# Mutating a minibinder against a Bacillales SMI1/KNR4 family protein

Target (an SMI1/KNR4 family protein, possibly one domain of it): MNEDIKKIIDCLKEGLQEAPSTIIFGKLNDGFTGIHEEADSLKLGKYYDLLKITNGARCGDIDFWSYSEFESRQYVLSDIQDDKESWLAIGQILYEPLIMNRFDGNVYKLDEDGTTMNGFGELDFFMQNVVFGSGYCKVIPDSEQDDWFLFLKEKRIISE

Starting 64-residue minibinder: MSEKRFELFLEFSEERLDKLPKMSEEQRKITLKRIRKKFGSNKSSDEQVKKYNELMEKKLRQNR

Modelled complex:
Amino acid sequence: MNEDIKKIIDCLKEGLQEAPSTIIFGKLNDGFTGIHEEADSLKLGKYYDLLKITNGARCGDIDFWSYSEFESRQYVLSDIQDDKESWLAIGQILYEPLIMNRFDGNVYKLDEDGTTMNGFGELDFFMQNVVFGSGYCKVIPDSEQDDWFLFLKEKRIISE
Amino acid sequence: MSEKRFELFLEFSEERLDKLPKMSEEQRKITLKRIRKKFGSNKSSDEQVKKYNELMEKKLRQNR
């Protein structure tokens, strides 16, 4: 996981601890405690790297599943026809599944038909430019005044 | 909307509607607009429309 993303997450964790509960959809859990085996890293790919930094997160209207929650969420992949073993459901954008290819780390939103994929690039790029960037407003409609986006500006993660 | 997608939408909507009392006026407006727009952009069965309307009516009454 990109070092800049680690620094952003640490900054936002501190901000969320200090802020009142006015950022209702803001939560960055601590990463895994202890050492997780290399076999989990192979199964989960780049998603494992995220779990080590934050084990489940709510970034406004973009959620990332915790490790304990992960397996119960995989049912959303059932309509994907090709290469089912490659796909992980790692979170959601509003209510739409956020999925990742475990081999190359590219992330997609799964559309209403359950099979059409809209790509965002690699997980690190998605985190930095969409979840913690100005791209959030292109993914979450009418979000320029959302508490999450304003929080990112307040913490100077996003410039004016 | 498929039954799986509709269940995700209802779960999403119910959580946000339950949290309306904690939101600012501006956040409430944005949240309601987002829910209504997402439902309206999908084709839904008569039963799904009925369940959606029942959820919205109930939660808006409870969480003014």

The site combined aromatic and aliphatic residues, including Tyr75, Leu94, Tyr95 and Pro97, with charged ones such as Arg58, Asp61, Arg73 and Glu96. The binder's helix 1 ran from target Tyr75 toward Phe25, while helix 2 faced the acidic stretch from Asp142 to Asp147.

All structures and binding changes here were computed, and none was checked by measurement. Each variant was built on, and compared with, the best design so far, called the reference. Mutated residues are the binder's, and their contact partners are the target's.

## 1. Arg5→Trp, Phe12→Tyr, Arg16→Gln

In helix 1, Arg5 hydrogen-bonded to the backbone of target Leu110 and Asp111, Phe12 rested on Leu94 and Tyr95, and Arg16 paired with Asp61. The variant ranked about level with the start, which remained the reference. Trp5 traded hydrogen bonds for broader packing, Tyr12 bonded to Asp61, and Gln16 lost the salt bridge. Gains and losses may have cancelled.

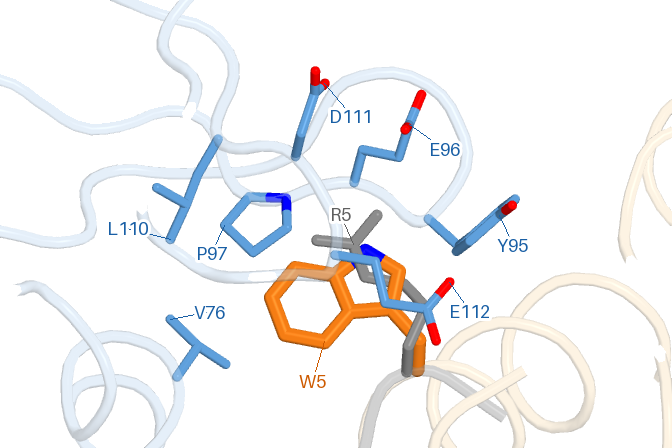
Arg5→Trp near target Pro97, Leu110 and Asp111, with the old side chain gray, the new one orange and target residues blue. Each close-up shows one of several predicted models, with close polar atoms joined by dashes; the text counts only contacts that most of the models share.

## 2. Phe12→Met

Phe12 lay against target Leu94 and Tyr95. Replacing it was predicted to boost binding, and this variant became the reference. Met12 kept Tyr95 and reached Trp65 and Gln92, while binder Leu8 also gained Trp65. A flexible hydrophobic chain probably fitted this patch better than a rigid ring.

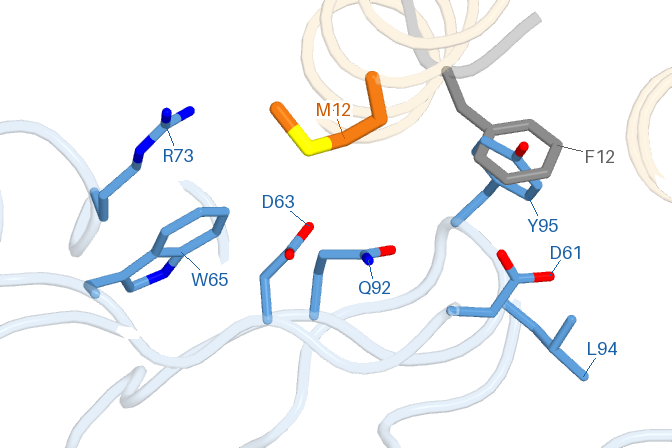
Phe12→Met among target Trp65, Gln92, Leu94 and Tyr95.

## 3. Glu7→Lys

Glu7, in helix 1, leaned on target Tyr75. Reversing its charge left predicted binding about the same, so the reference stayed. Lys7 made the same contact, suggesting that charge mattered little here.

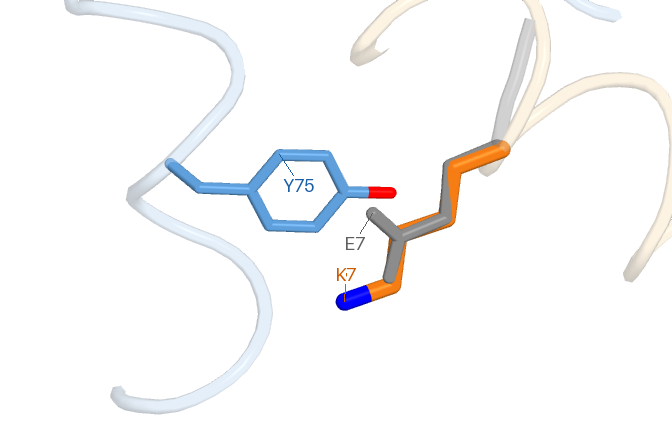
Glu7→Lys beside target Tyr75.

## 4. Leu8→Phe, Lys22→Leu, Gln27→Ser

In helix 1, Leu8 touched target Trp65, Glu96 and Pro97, and Lys22 touched Ile24. Gln27, in helix 2, bonded to the Asp147 backbone. The ranking hardly moved, and the mutations were dropped. Phe8 added Tyr75, Val76, Gln92 and Tyr95, Leu22 only grazed Ile24, and Ser27 bonded to Asp147. The wider aromatic contact brought no net gain in this combination.

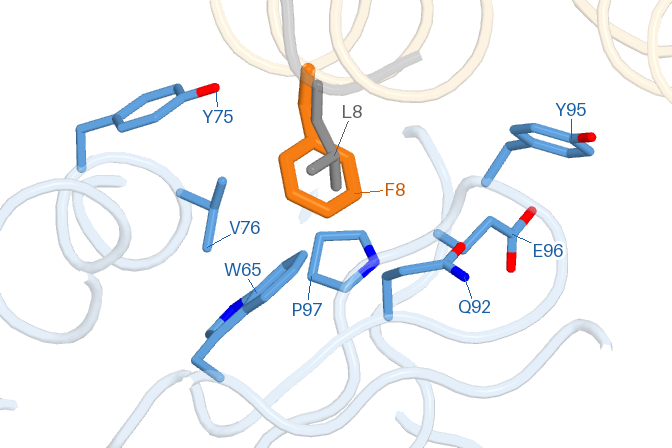
Leu8→Phe among target Trp65, Tyr75, Tyr95 and Pro97.

## 5. Ser13→Trp

Ser13, in helix 1, only brushed target Tyr95. The variant was expected to be a much weaker binder and was discarded. Trp13 gained no real contact, while binder Leu8 lost Trp65 and Glu96, and binder Lys33 lost its salt bridge to Asp142. The bulky ring may have disturbed how the helices sat.

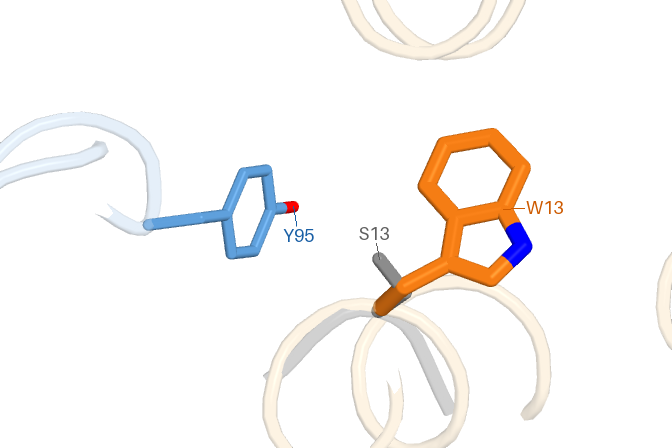
Ser13→Trp near target Tyr95.

## 6. Ile30→Leu

Ile30, in helix 2, rested against target Gln145. Predicted binding was essentially unchanged, and the reference held. Leu30 touched Asp146 instead, apparently an even exchange.

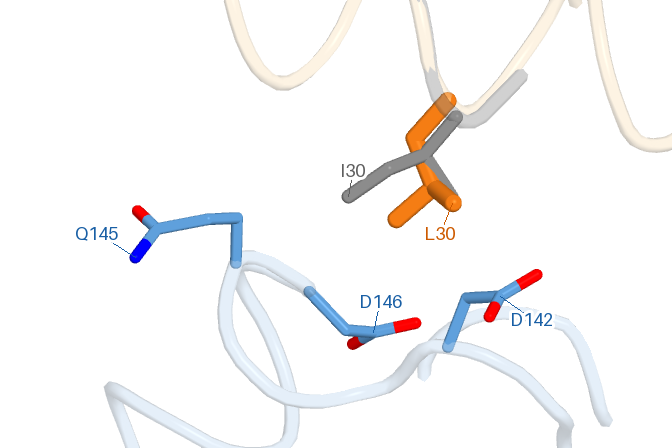
Ile30→Leu near target Gln145 and Asp146.

## 7. Lys4→Arg, Phe9→Trp, Glu15→Lys

Along helix 1, Lys4 touched target Tyr75 and Ser78, Phe9 touched Tyr95, and Glu15 paired with Arg58. This variant ranked lower and was set aside. Arg4 gained a salt bridge to Asp79 and Trp9 kept Tyr95, but Lys15 lost Arg58 and sat near the positive Arg73. That charge reversal was the likeliest cost, though it was not isolated.

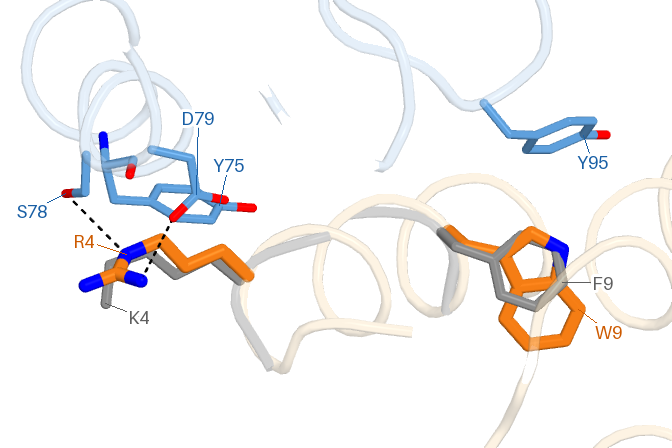
Lys4→Arg and Phe9→Trp with target Tyr75, Ser78, Asp79 and Tyr95.

## 8. Glu7→Asp

Glu7 still lay on target Tyr75. By the model, the shorter acid was about equally likely to bind, and it was not adopted. Asp7 scarcely reached the ring, so that contact probably contributed little.

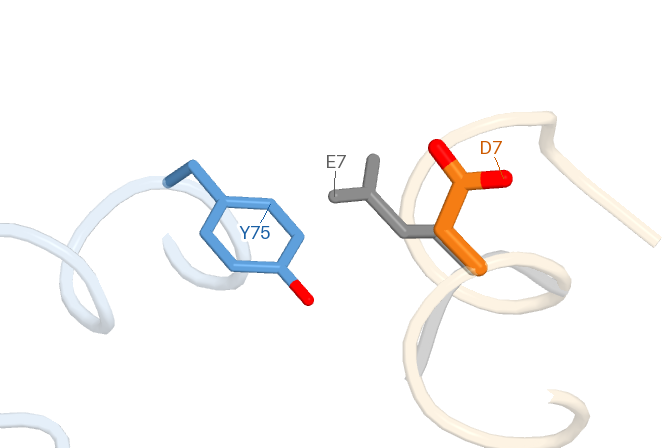
Glu7→Asp beside target Tyr75.

## 9. Arg16→Asn

Arg16, in helix 1, formed salt bridges with target Asp61 and Asp63 but also lay near the positive Arg58. The variant ranked alongside the reference without replacing it. Asn16 hydrogen-bonded to Arg58 and Tyr95. Relief from repulsion may have offset the lost salt bridges, which also fits Gln16 in variant 1.

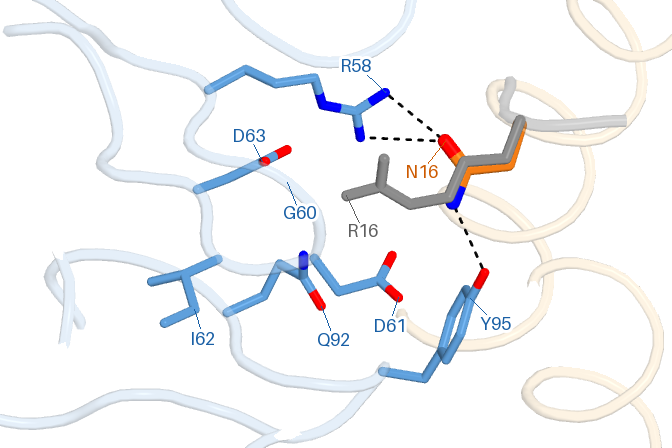
Arg16→Asn near target Arg58, Asp61, Asp63 and Tyr95.

## 10. Arg5→Tyr, Glu15→Gln, Gln27→Ile

Arg5 paired with target Glu96 and bonded to the backbone of Leu110 and Asp111. Glu15 paired with Arg58, and Gln27 bonded to Asp147. Predicted binding was far weaker, and the reference stood. Tyr5 kept the Asp111 bond but lost Glu96, Gln15 and Ile27 made no lasting contact, and the binder shifted. Losing polar links on both helices probably loosened it.

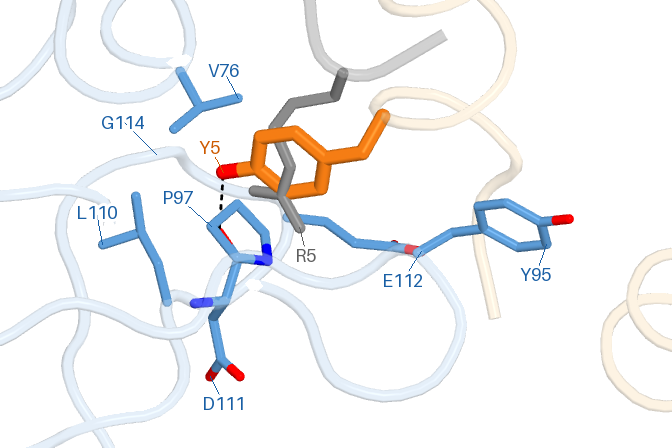
Arg5→Tyr near target Pro97, Asp111 and Glu112.

## 11. Arg5→His, Ile30→Leu, Asn42→Phe

Arg5 paired with target Glu96, Ile30 touched Gln145, and Asn42, in the loop after helix 2, touched Glu112. The variant ranked higher and became the reference, with all three mutations carried forward.

His5 hydrogen-bonded to Glu96 and the Asp111 backbone, Leu30 moved to Asp146, and Phe42 lay against Glu96 and Glu112. Binder Ser2 gained bonds to Asp79 and the Glu112 backbone. Since Leu30 alone had been neutral, the gain plausibly came from a closer fit at position 5, position 42 or both.

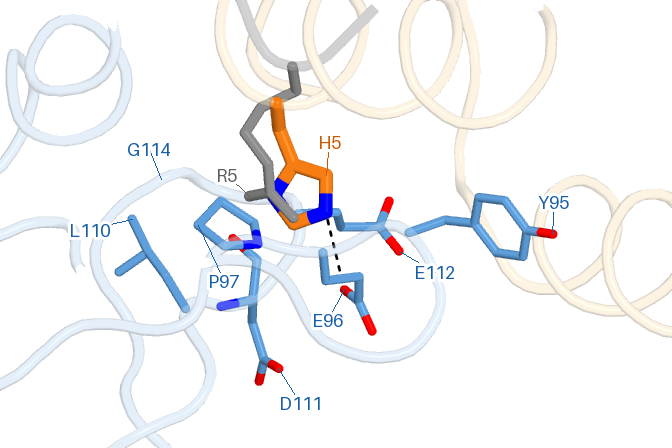
Arg5→His among target Glu96, Pro97, Asp111 and Glu112.

## 12. Glu7→Lys

Glu7 also touched target Tyr75 in the new reference. The ranking again stayed about the same, and Glu7 was retained. Lys7 preserved the contact, reinforcing the impression of a tolerant position.

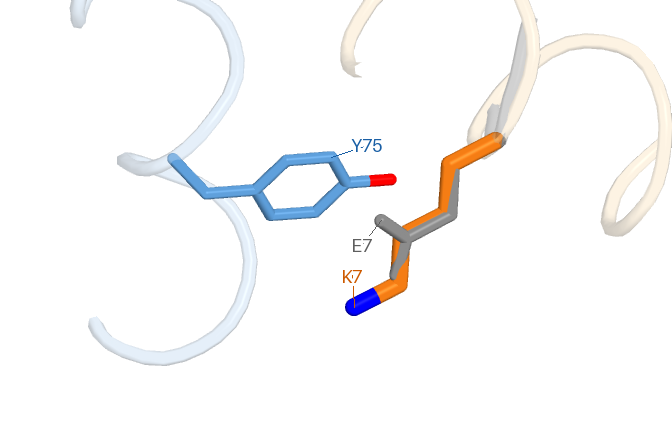
Glu7→Lys against target Tyr75.

## 13. His5→Tyr, Met23→Val, Arg34→Asn

His5 bonded to target Glu96 and Asp111, and Met23, between the helices, covered Ile24 and Phe25. Arg34, in helix 2, paired with Asp61 and Asp146 and bonded to the backbone of Pro141 and Asp142. The model rated this variant much less likely to bind, and it was dropped. Tyr5 lost its hydrogen bonds, Val23 lost Phe25, and Asn34 had no stable partner. Any of these could have contributed.

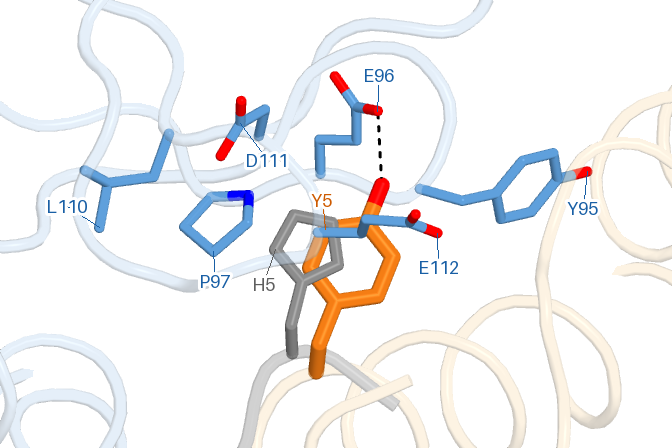
His5→Tyr near target Glu96, Asp111 and Glu112.

## 14. Arg34→Phe

Besides its polar network, Arg34 leaned on target Leu94. This single mutation was predicted to diminish binding sharply and was not kept. Phe34 found no steady contact, and binder His5 lost its bond to Glu96. A nonpolar ring could not supply the charge and hydrogen-bond donors that this acidic site appeared to need.

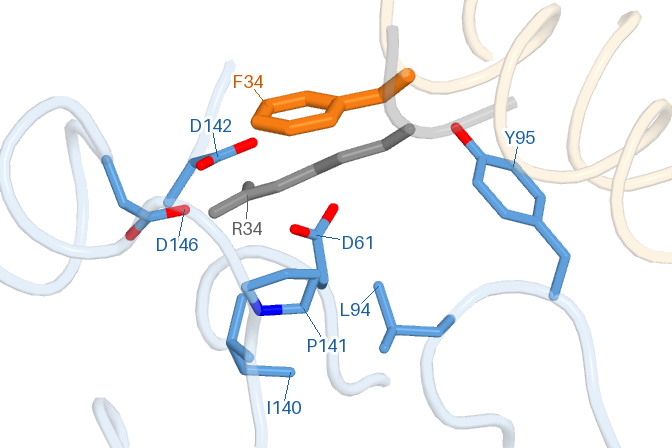
Arg34→Phe near target Asp61, Pro141, Asp142 and Asp146.

## 15. Glu11→Arg, Lys22→His, Lys38→Arg

In helix 1, Glu11 paired with target Arg73, and Lys22 grazed Ile24. Lys38, in helix 2, paired with Glu96. Predicted binding was weaker, so the reference stayed. His22 rested on Ile24. Arg38 kept Glu96 but approached target Lys109, Arg11 faced Arg73, and binder His5 lost Glu96. The new repulsions were a plausible cause.

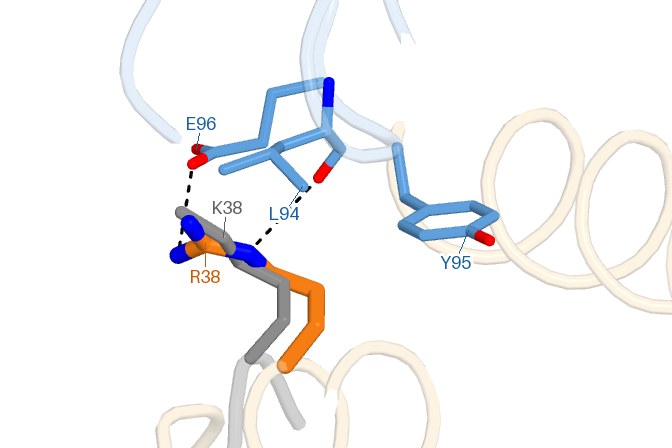
Lys38→Arg beside target Leu94, Tyr95 and Glu96.

## 16. Phe9→Tyr

Phe9 lay against target Tyr95. The variant ranked about even with the reference and was not adopted. Tyr9 kept that ring contact, and its hydroxyl apparently added little.

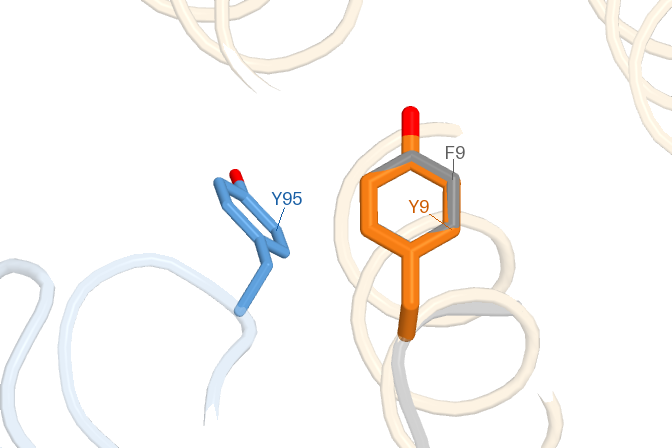
Phe9→Tyr against target Tyr95.

## 17. Arg34→Asp

Arg34 linked target Asp61 and Asp146. With an acid there, the design was expected to be a far weaker binder, and it was discarded. The binder moved, leaving Asp34 against Ile24. Repulsion from the aspartates may have added to the loss of the arginine's network.

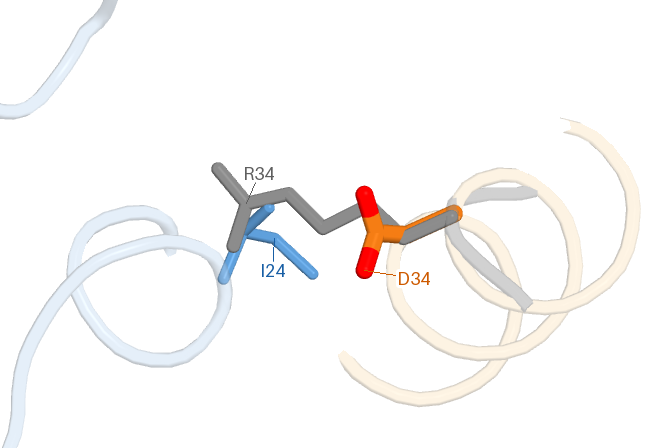
Arg34→Asp with target Ile24, the old binder overlaid on the new pose.

## 18. Phe9→Ile, Glu11→Arg, Phe42→Arg

Phe9 touched target Tyr95, Glu11 paired with Arg73, and Phe42 covered Glu96 and Glu112. This variant ranked far lower and was not kept. Arg42 formed salt bridges with both glutamates, but Ile9 hardly reached Tyr95, Arg11 again faced Arg73, and binder His5 lost its Glu96 bond. The new ion pairs seemingly could not compensate.

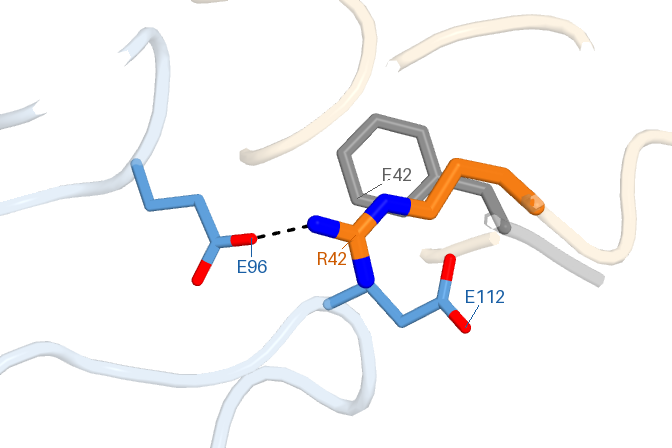
Phe42→Arg near target Glu96 and Glu112.

## What the predictions favor

The best design was variant 11, carrying Arg5→His, Phe12→Met, Ile30→Leu and Asn42→Phe. It ranked far higher than the start, with a confidently predicted interface.

Final sequence: MSEKHFELFLEMSEERLDKLPKMSEEQRKLTLKRIRKKFGSFKSSDEQVKKYNELMEKKLRQNR

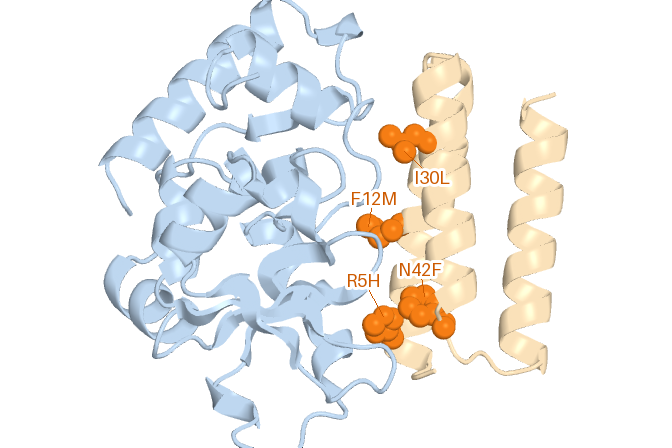
The final complex, with the target pale blue, the binder pale orange and the mutated side chains as orange spheres.

The clearest predicted requirement was binder Arg34, a long, positive hydrogen-bond donor between target Asp61 and Asp146. Across the target's Trp65, Tyr95 and Pro97, the predictions favored a flexible Met12, flanked by a hydrophobic residue at binder position 8 and an aromatic one at 9.

Binder His5 and Phe42 suited the surface around target Glu96 and Glu112, although their contributions were not separated. Acids at binder positions 11 and 15, facing target Arg73 and Arg58, also looked preferable, on evidence from combined mutations only. Positions 7, 16 and 30 tolerated the substitutions tried.

The predictions argued against replacing Arg34, putting tryptophan at position 13 and, less directly, using tyrosine at position 5 or placing positive charges opposite the target's arginines.